Engineer: The target is a DUF2442 domain-containing protein from Novosphingobium, possibly just one domain: MPNLTFTTAVRKRSQDRYAVEFPGQWEATRYRFFIAGEVLEELGDLEPAIDAETALPVFDDQLGTLLPAADFVWSRSDKLQDEYVITSELLQEFKRDNHSLDEKDSPAEDGKQAF

The starting antibody Fv, numbered sequentially along each chain, is: VH: QVQLPESGPRLVKPSETLSLTCSVSGESINNAHVLWTWIRQHPGKGLEWIGNIDYSGTTNYSPSLKTRLTISIDTSKNQFYLRLNSATAADTAVYYCARMERIHYPGGGSTWAIIVWGQGTTVTVSS VL: DIVMTQSPLSLPVTPGEPASISCRSSQSLVVKGGYNLLDWYLQKPGQSPQLLIYLASIRASGVPDRFSGSGSGTYFTLKISRVEAEDVGVYYCMQTYQAPPTFGQGTKVEIK

This is the structural model for those sequences.
Amino acid sequence: MPNLTFTTAVRKRSQDRYAVEFPGQWEATRYRFFIAGEVLEELGDLEPAIDAETALPVFDDQLGTLLPAADFVWSRSDKLQDEYVITSELLQEFKRDNHSLDEKDSPAEDGKQAF
Amino acid sequence: QVQLPESGPRLVKPSETLSLTCSVSGESINNAHVLWTWIRQHPGKGLEWIGNIDYSGTTNYSPSLKTRLTISIDTSKNQFYLRLNSATAADTAVYYCARMERIHYPGGGSTWAIIVWGQGTTVTVSS
Amino acid sequence: DIVMTQSPLSLPVTPGEPASISCRSSQSLVVKGGYNLLDWYLQKPGQSPQLLIYLASIRASGVPDRFSGSGSGTYFTLKISRVEAEDVGVYYCMQTYQAPPTFGQGTKVEIK
């Protein structure tokens, strides 16, 4: 069951690791999430080492997979860490456990019109 | 840290065009998760959304202002603009630029919230 | 347009005591999953507004835990468990359920 809210406007290429980072929140607690660069390479069919100009568009295009994967990794954790890294291995584990994501839930609209 | 200073003439004569610039600093305006937004506050009254523009130039306008309103963006200057034609005294207000950010809630839906506001600039429409 | 109606419009408070502000929308703001597209802002004297609460109940970054939001559908409440002097200003609710996004008329909170 999805549990986190995410704010993706502040996503950025991480300064201290090969990843794109973004925040997530459960109730009052905020967490740092990282999509490993290897995941972005695979999803974008790209060669290492990708810079922000290349990495962020791949991240933005893949949110429908990456945000549920981040929630999955967090949901199975003991929630004692404040940082979570989504690796290729964890993404594959997510995909195995969640086959129906490609089919989507009902395409019900959120509100009448978002701007 | 992101800052959104507004600039432009503080006095506008009736029937003339009200023009404001928002200069985005601390980040690139080219961000798919942001709506670059204009909001105004009339004297002694509440807040009114004017409209927004995304990084690609797609706009949404307040229905009450739409016929007089143009919002535009220049990503090379990291700026976006408000142009309101045929100004009247009713357009006297504090004008804010704002950064509306996409918020993803569980189940694949999203919404918008205003996370960063400019300091505001007072525009008076008077002869 | 969705009309947002706040109550009270003026709220004199004593520091250390609780405060409560309500916001009513002319239409339901509920979306799939039970989330409500309702935000709260505070405009302190001489300042720009700042986000306090989004999705009706989630505190924005840096907002003290004495602020809480609740409600669903058409009726929402912002509560301050113990008012501090720095909490004075005008509180606004805003809906983002449909265009145009609209604000309540504001609730002025001041020390009595």

Analyst: All structures and binding outcomes here are predictions, with no measurements behind them.

Engineer: The first trial puts tyrosine in place of H:Asn31, lysine in place of L:Ala60, threonine in place of L:Ser61 and glutamine in place of L:Tyr97. H: and L: mark the heavy and light chains; target residues have no prefix. What do the originals touch?

Analyst: H:Asn31 hydrogen-bonds to the Ala9 backbone, L:Ala60 and L:Ser61 graze Arg30, and L:Tyr97 rests against Gly111 and Lys112. The predicted effect is strongly negative. No reliable pose emerges, and no single mutation can be blamed.

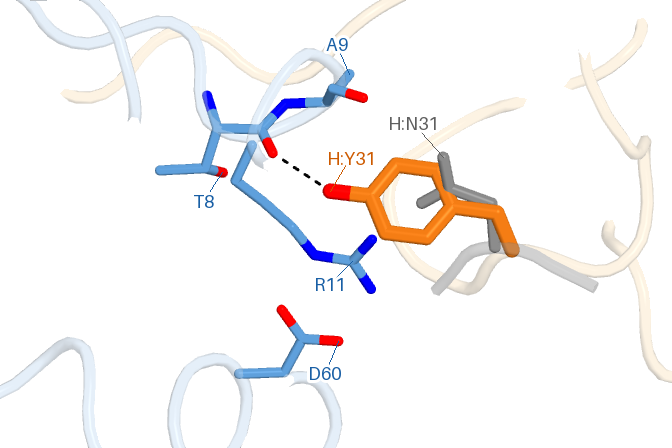
Tyrosine in place of H:Asn31 near Thr8, Ala9, Arg11 and Asp60, with old side chains gray, new ones orange and target residues blue. Each close-up shows one of several predicted models, with close polar atoms joined by dashes; only those that persist from model to model count as bonds in the text.

Engineer: What about tyrosine in place of H:His33 alone?

Analyst: This CDR-H1 histidine hydrogen-bonds to Thr8 and Asp60 and also contacts Ala9, Arg11 and Leu63. The variant is expected to be a much weaker binder. Its placement is uncertain; perhaps the larger ring fits poorly with its present neighbours.

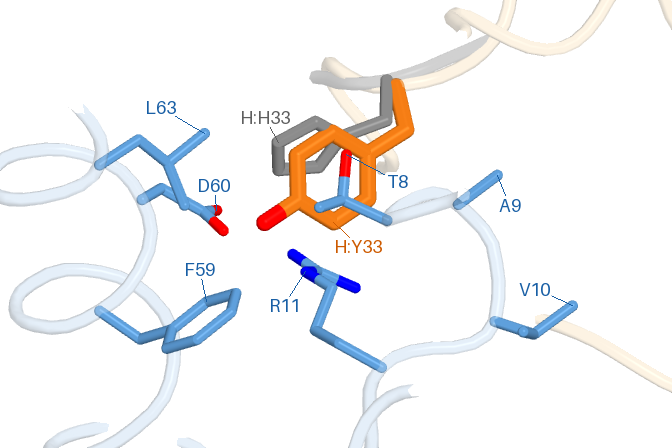
Tyrosine in place of H:His33, overlaid on the template's pose near Thr8, Arg11, Asp60 and Leu63.

Engineer: Next come arginine in place of H:Glu101, valine in place of H:Ile103, serine in place of H:Gly109 and methionine in place of L:Tyr97.

Analyst: H:Glu101 lies against Ala9, H:Ile103 brushes Phe6 and Thr7, H:Gly109 has no consistent partner, and L:Tyr97 meets Gly111 and Lys112. The modelled interface deteriorates sharply, leaving no dependable pose. Reversing a charge near Arg11 could contribute, but that mutation isn't isolated.

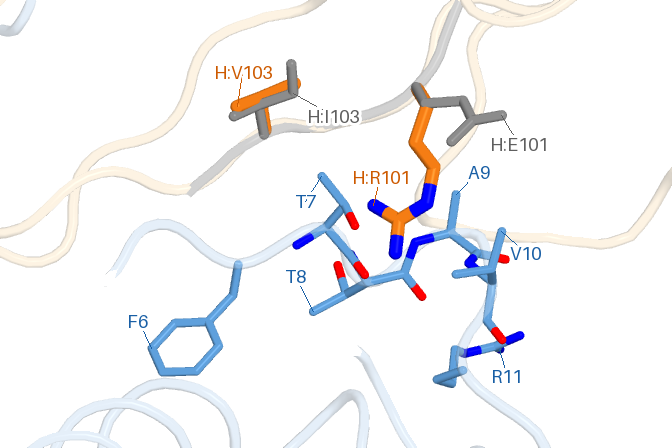
Arginine in place of H:Glu101 and valine in place of H:Ile103, overlaid on the template's pose beside Phe6 through Arg11.

Engineer: And histidine in place of H:Tyr105, with methionine in place of H:Trp112?

Analyst: H:Tyr105 skims Leu4 and Thr5, while H:Trp112 presses against Phe115, the target's last residue. The pair is predicted to destabilize the complex greatly. The pose is unresolved, though losing an aromatic partner for Phe115 is a plausible cost.

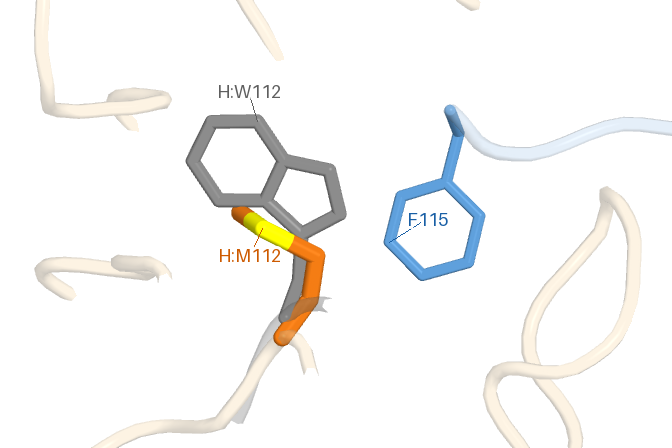
Methionine in place of H:Trp112, overlaid on the template's pose beside Phe115.

Engineer: How does phenylalanine in place of H:His33 fare?

Analyst: It replaces the ring that bonds to Thr8 and Asp60, and the predicted effect is heavily negative. There is no trustworthy pose, but phenylalanine's side chain can make neither hydrogen bond, which may matter. The starting design remains the template.

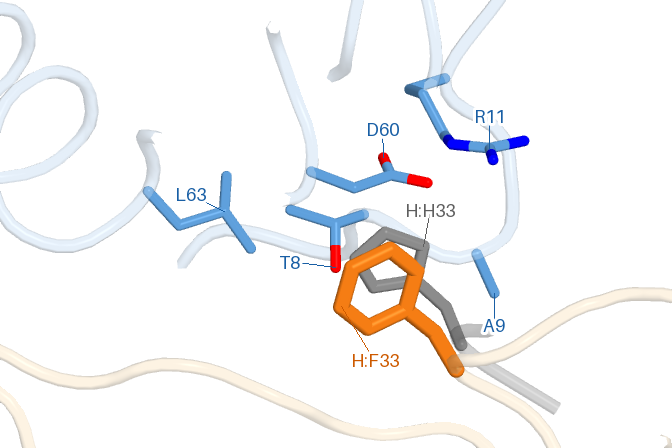
Phenylalanine in place of H:His33 among Thr8, Ala9, Arg11, Asp60 and Leu63.

Engineer: Suppose we combine tyrosine in place of H:His33, phenylalanine in place of H:His104, isoleucine in place of H:Pro106 and leucine in place of L:Ser61.

Analyst: H:His33 bridges Thr8 and Asp60. In CDR-H3, H:His104 pairs backbones with Phe6, hydrogen-bonds to Thr8 and touches Leu67, while H:Pro106 covers Pro2 through Leu4. L:Ser61 hardly reaches Arg30. The modelled interface improves, and this becomes the template.

H:Tyr33 keeps the packing and the Asp60 bond. H:Phe104 keeps the backbone pairing and contacts Thr8, Leu63 and Leu67, though both side-chain bonds to Thr8 are gone. H:Ile106 meets Asn3, Phe6 and Asp71, and L:Leu61 settles against Arg30. Better burial of the helix leucines may help. Since tyrosine alone fared badly, its effect evidently depends on the accompanying mutations.

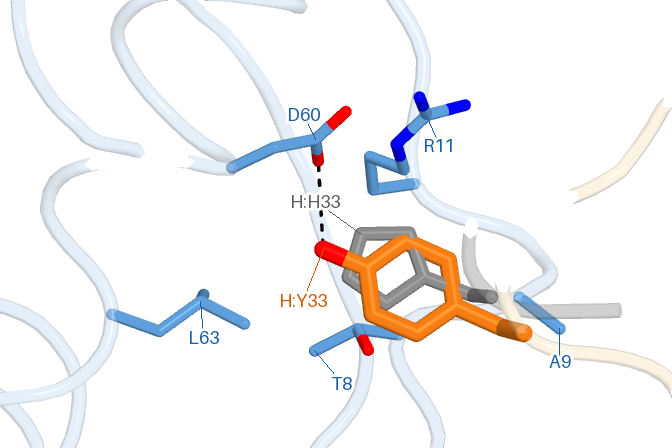
Tyrosine in place of H:His33 beside Thr8, Ala9, Arg11, Asp60 and Leu63.

Engineer: From there, what about leucine in place of H:Phe104 and histidine in place of L:Ala60?

Analyst: H:Phe104 sits against Thr8, Leu63 and Leu67, and L:Ala60 now grazes Gln25. A far weaker binder is expected, with no clear pose. Leucine may fill that patch less well than a flat ring, although the histidine could also be responsible.

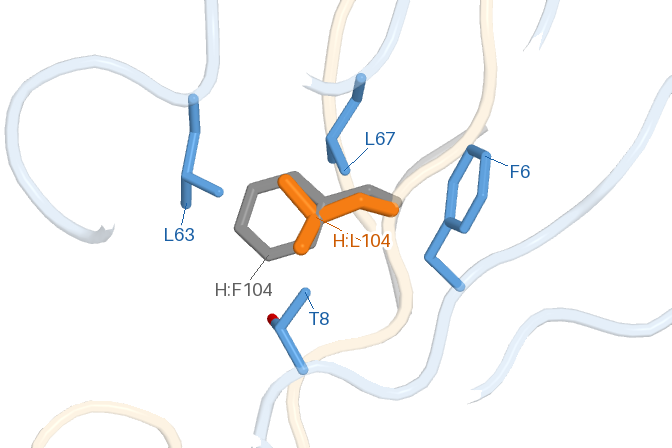
Leucine in place of H:Phe104 near Phe6, Thr8, Leu63 and Leu67.

Engineer: What does tyrosine in place of H:Glu101 do by itself?

Analyst: The glutamate lies along Thr7 and Ala9. Replacing it is predicted to destabilize the complex severely. No convincing pose forms; I suspect the site suits a slimmer or acidic side chain.

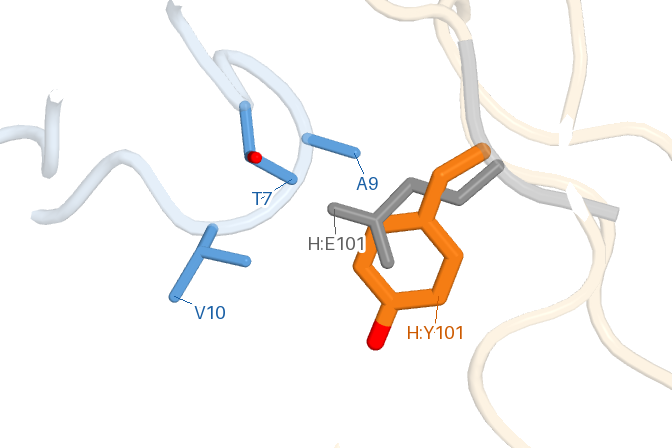
Tyrosine in place of H:Glu101 beside Thr7, Ala9 and Val10.

Engineer: And glutamine in place of H:Ala32?

Analyst: That alanine has no steady contact with the target. The predicted effect is positive, so the mutation joins the template. H:Gln32 leans on Asp60 and hydrogen-bonds to it, and elsewhere H:Tyr105 gains contact with Asp110. The longer side chain probably helps by bringing an amide donor within reach of the carboxylate that H:Tyr33 already engages.

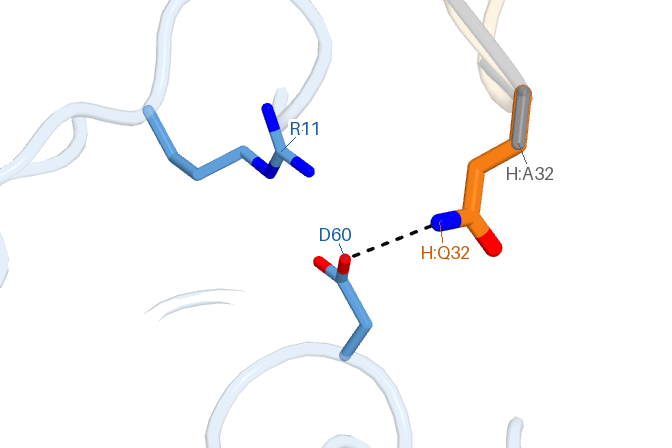
Glutamine in place of H:Ala32 near Arg11 and Asp60.

Engineer: Now take leucine in place of H:Phe104, lysine in place of H:Ile106, serine in place of L:Arg59 and tyrosine in place of L:Pro101.

Analyst: H:Phe104 and H:Ile106 share Phe6 and Leu67 as partners, L:Arg59 makes a backbone hydrogen bond with Gln25, and L:Pro101 touches Phe115. The modelled interface deteriorates badly and has no settled arrangement. Disrupting the hydrophobic cover over Leu67 is one possible cause.

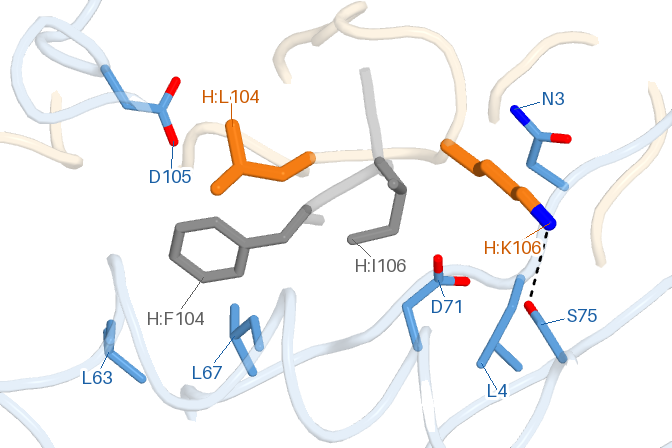
Leucine in place of H:Phe104 and lysine in place of H:Ile106 near Asn3, Leu63, Leu67 and Asp71.

Engineer: What about asparagine in place of H:Tyr33, leucine in place of L:Tyr35, threonine in place of L:Arg59 and tryptophan in place of L:Pro101?

Analyst: H:Tyr33 spans Thr8, Ala9, Arg11, Asp60 and Leu63, and L:Tyr35 just reaches Asn3. L:Arg59 and L:Pro101 meet Gln25 and Phe115, respectively. This variant is expected to bind much more weakly, and cannot be placed reliably. Asparagine may be too small, or tryptophan may crowd Phe115.

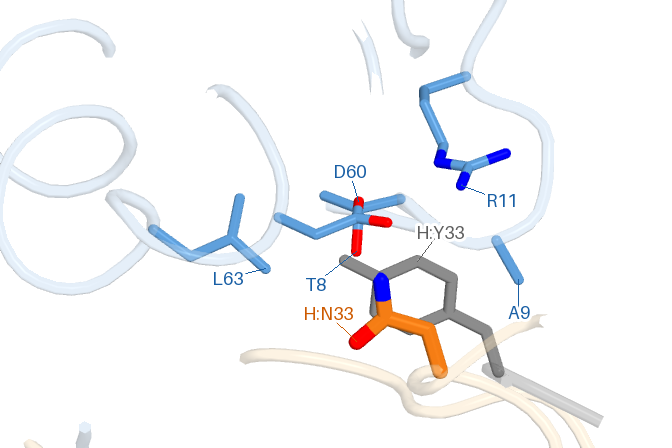
Asparagine in place of H:Tyr33 among Thr8, Ala9, Arg11, Asp60 and Leu63.

Engineer: How about valine in place of L:Leu37 and asparagine in place of L:Leu61?

Analyst: The leucines contact Asp110 and Arg30, respectively. The predicted effect is negative. L:Val37 only brushes Lys112, while L:Asn61 still touches Arg30. H:Tyr105 also loses Asp110, and L:Tyr54 its hydrogen bond to Gln25, suggesting that these mutations loosen neighbouring contacts.

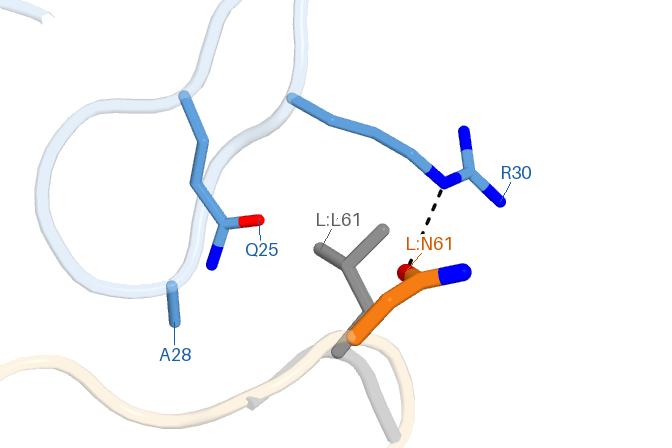
Asparagine in place of L:Leu61 near Gln25, Ala28 and Arg30.

Engineer: Then consider glutamate in place of H:Arg102 and serine in place of L:Gly33.

Analyst: H:Arg102 hydrogen-bonds to the Pro107 backbone, and L:Gly33 has no regular partner. Together the mutations are predicted to stabilize the complex, and both enter the template. H:Glu102 only skims Phe6 through Thr8, L:Ser33 makes no lasting contact, and L:Tyr97 eases off Lys112. The contacts don't explain the gain.

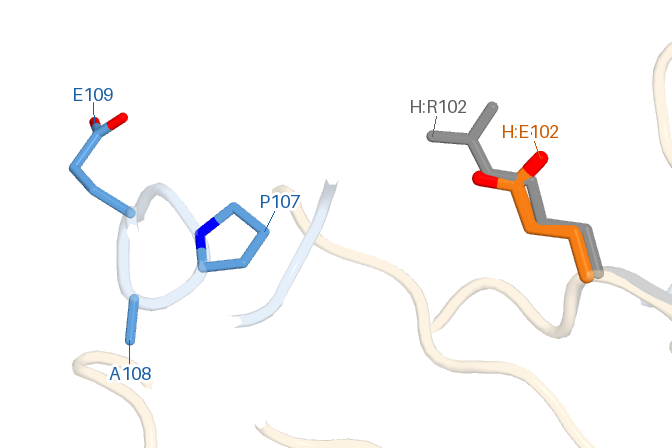
Glutamate in place of H:Arg102 near Pro107, Ala108 and Glu109.

Engineer: What happens with aspartate in place of H:Gly107, proline in place of L:Thr96, phenylalanine in place of L:Tyr97 and leucine in place of L:Ala99?

Analyst: H:Gly107 grazes Lys104. In CDR-L3, L:Thr96 rests on Phe115, L:Tyr97 lightly touches Gly111 and Lys112, and L:Ala99 brushes Ala114. The modelled interface deteriorates markedly. L:Phe97 and L:Leu99 gain packing along the target's tail and backbone bonds to Gln113, while H:Asp107 finds no stable partner. However, L:Pro96 scarcely reaches Phe115 and H:Asn60 loses it, so disturbing that pocket may outweigh the additions.

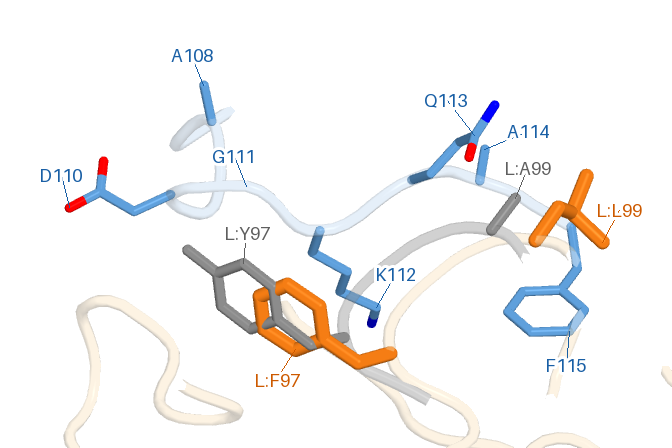
Phenylalanine in place of L:Tyr97 and leucine in place of L:Ala99 beside Asp110 through Phe115.

Engineer: And tyrosine in place of H:Glu101 on this template?

Analyst: The glutamate still adjoins Thr7 and Ala9. Again a much weaker binder is expected. This time tyrosine is placed and touches the same residues, so the contacts give no explanation; the lost charge or added bulk may matter.

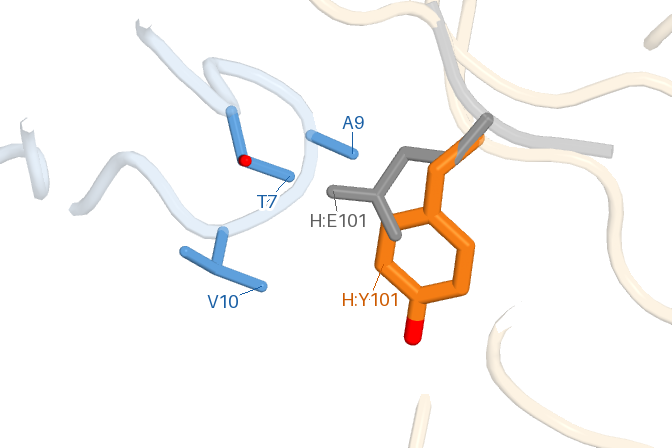
Tyrosine in place of H:Glu101 near Thr7, Ala9 and Val10.

Engineer: What if tyrosine in place of H:Glu101 comes with leucine in place of L:Tyr35?

Analyst: The originals contact Thr7 and Ala9 and, faintly, Asn3. The predicted effect is strongly negative, with no credible pose. H:Tyr101 is already costly alone, so this says little about the leucine.

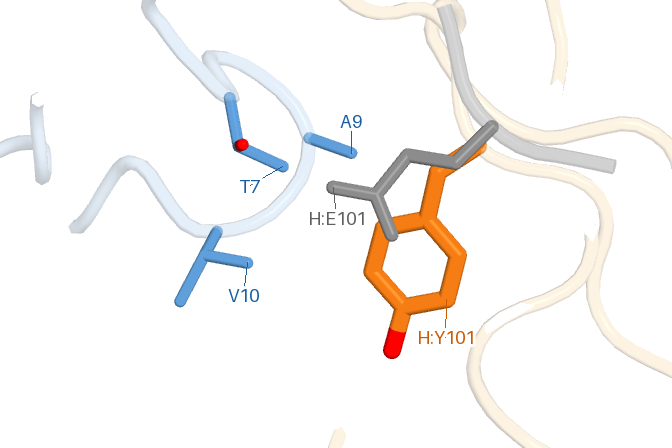
Tyrosine in place of H:Glu101 alongside Thr7, Ala9 and Val10.

Engineer: Which design comes out best overall?

Analyst: The template carrying H:Gln32, H:Tyr33, H:Glu102, H:Phe104, H:Ile106, L:Ser33 and L:Leu61. It has a confidently modelled interface and is expected to be a far stronger binder than the start: VH: QVQLPESGPRLVKPSETLSLTCSVSGESINNQYVLWTWIRQHPGKGLEWIGNIDYSGTTNYSPSLKTRLTISIDTSKNQFYLRLNSATAADTAVYYCARMEEIFYIGGGSTWAIIVWGQGTTVTVSS VL: DIVMTQSPLSLPVTPGEPASISCRSSQSLVVKSGYNLLDWYLQKPGQSPQLLIYLASIRALGVPDRFSGSGSGTYFTLKISRVEAEDVGVYYCMQTYQAPPTFGQGTKVEIK

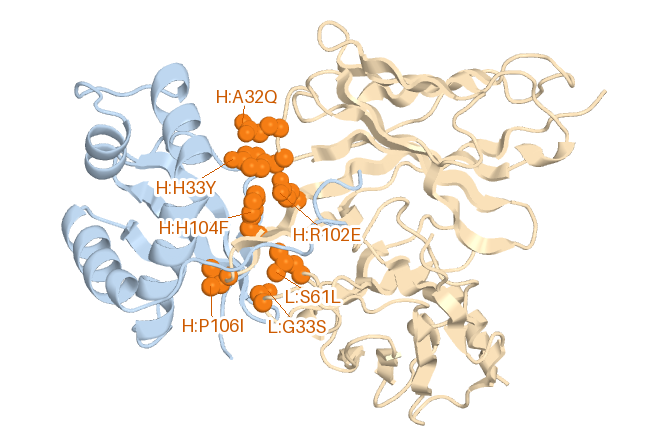
The final complex, with target pale blue, binder pale orange and side chains that differ from the start as orange spheres.

Engineer: So what does this target want from a binder?

Analyst: The predictions favor hydrogen-bond donors for Asp60, supplied by H:Gln32 and H:Tyr33, with H:Asn31 bonding to the Ala9 backbone. They favor an aromatic H:Phe104 over Leu63 and Leu67, its backbone paired with Phe6, and H:Ile106 nearby. Those two arrived with H:Tyr33 and L:Leu61, so their individual worth is unknown.

The best design also encloses Phe115 with H:Leu35, H:Asn60, H:Met100, H:Trp112, L:Thr96 and L:Pro101, and meets Gln25 and Arg30 through L:Tyr54, L:Arg59 and L:Leu61.

The clearest things to avoid are tyrosine in place of H:Glu101, and tyrosine or phenylalanine in place of H:His33 without accompanying mutations. More tentatively, the predictions disfavor shrinking H:Phe104 or reshaping the Phe115 pocket, even for extra contacts along the tail.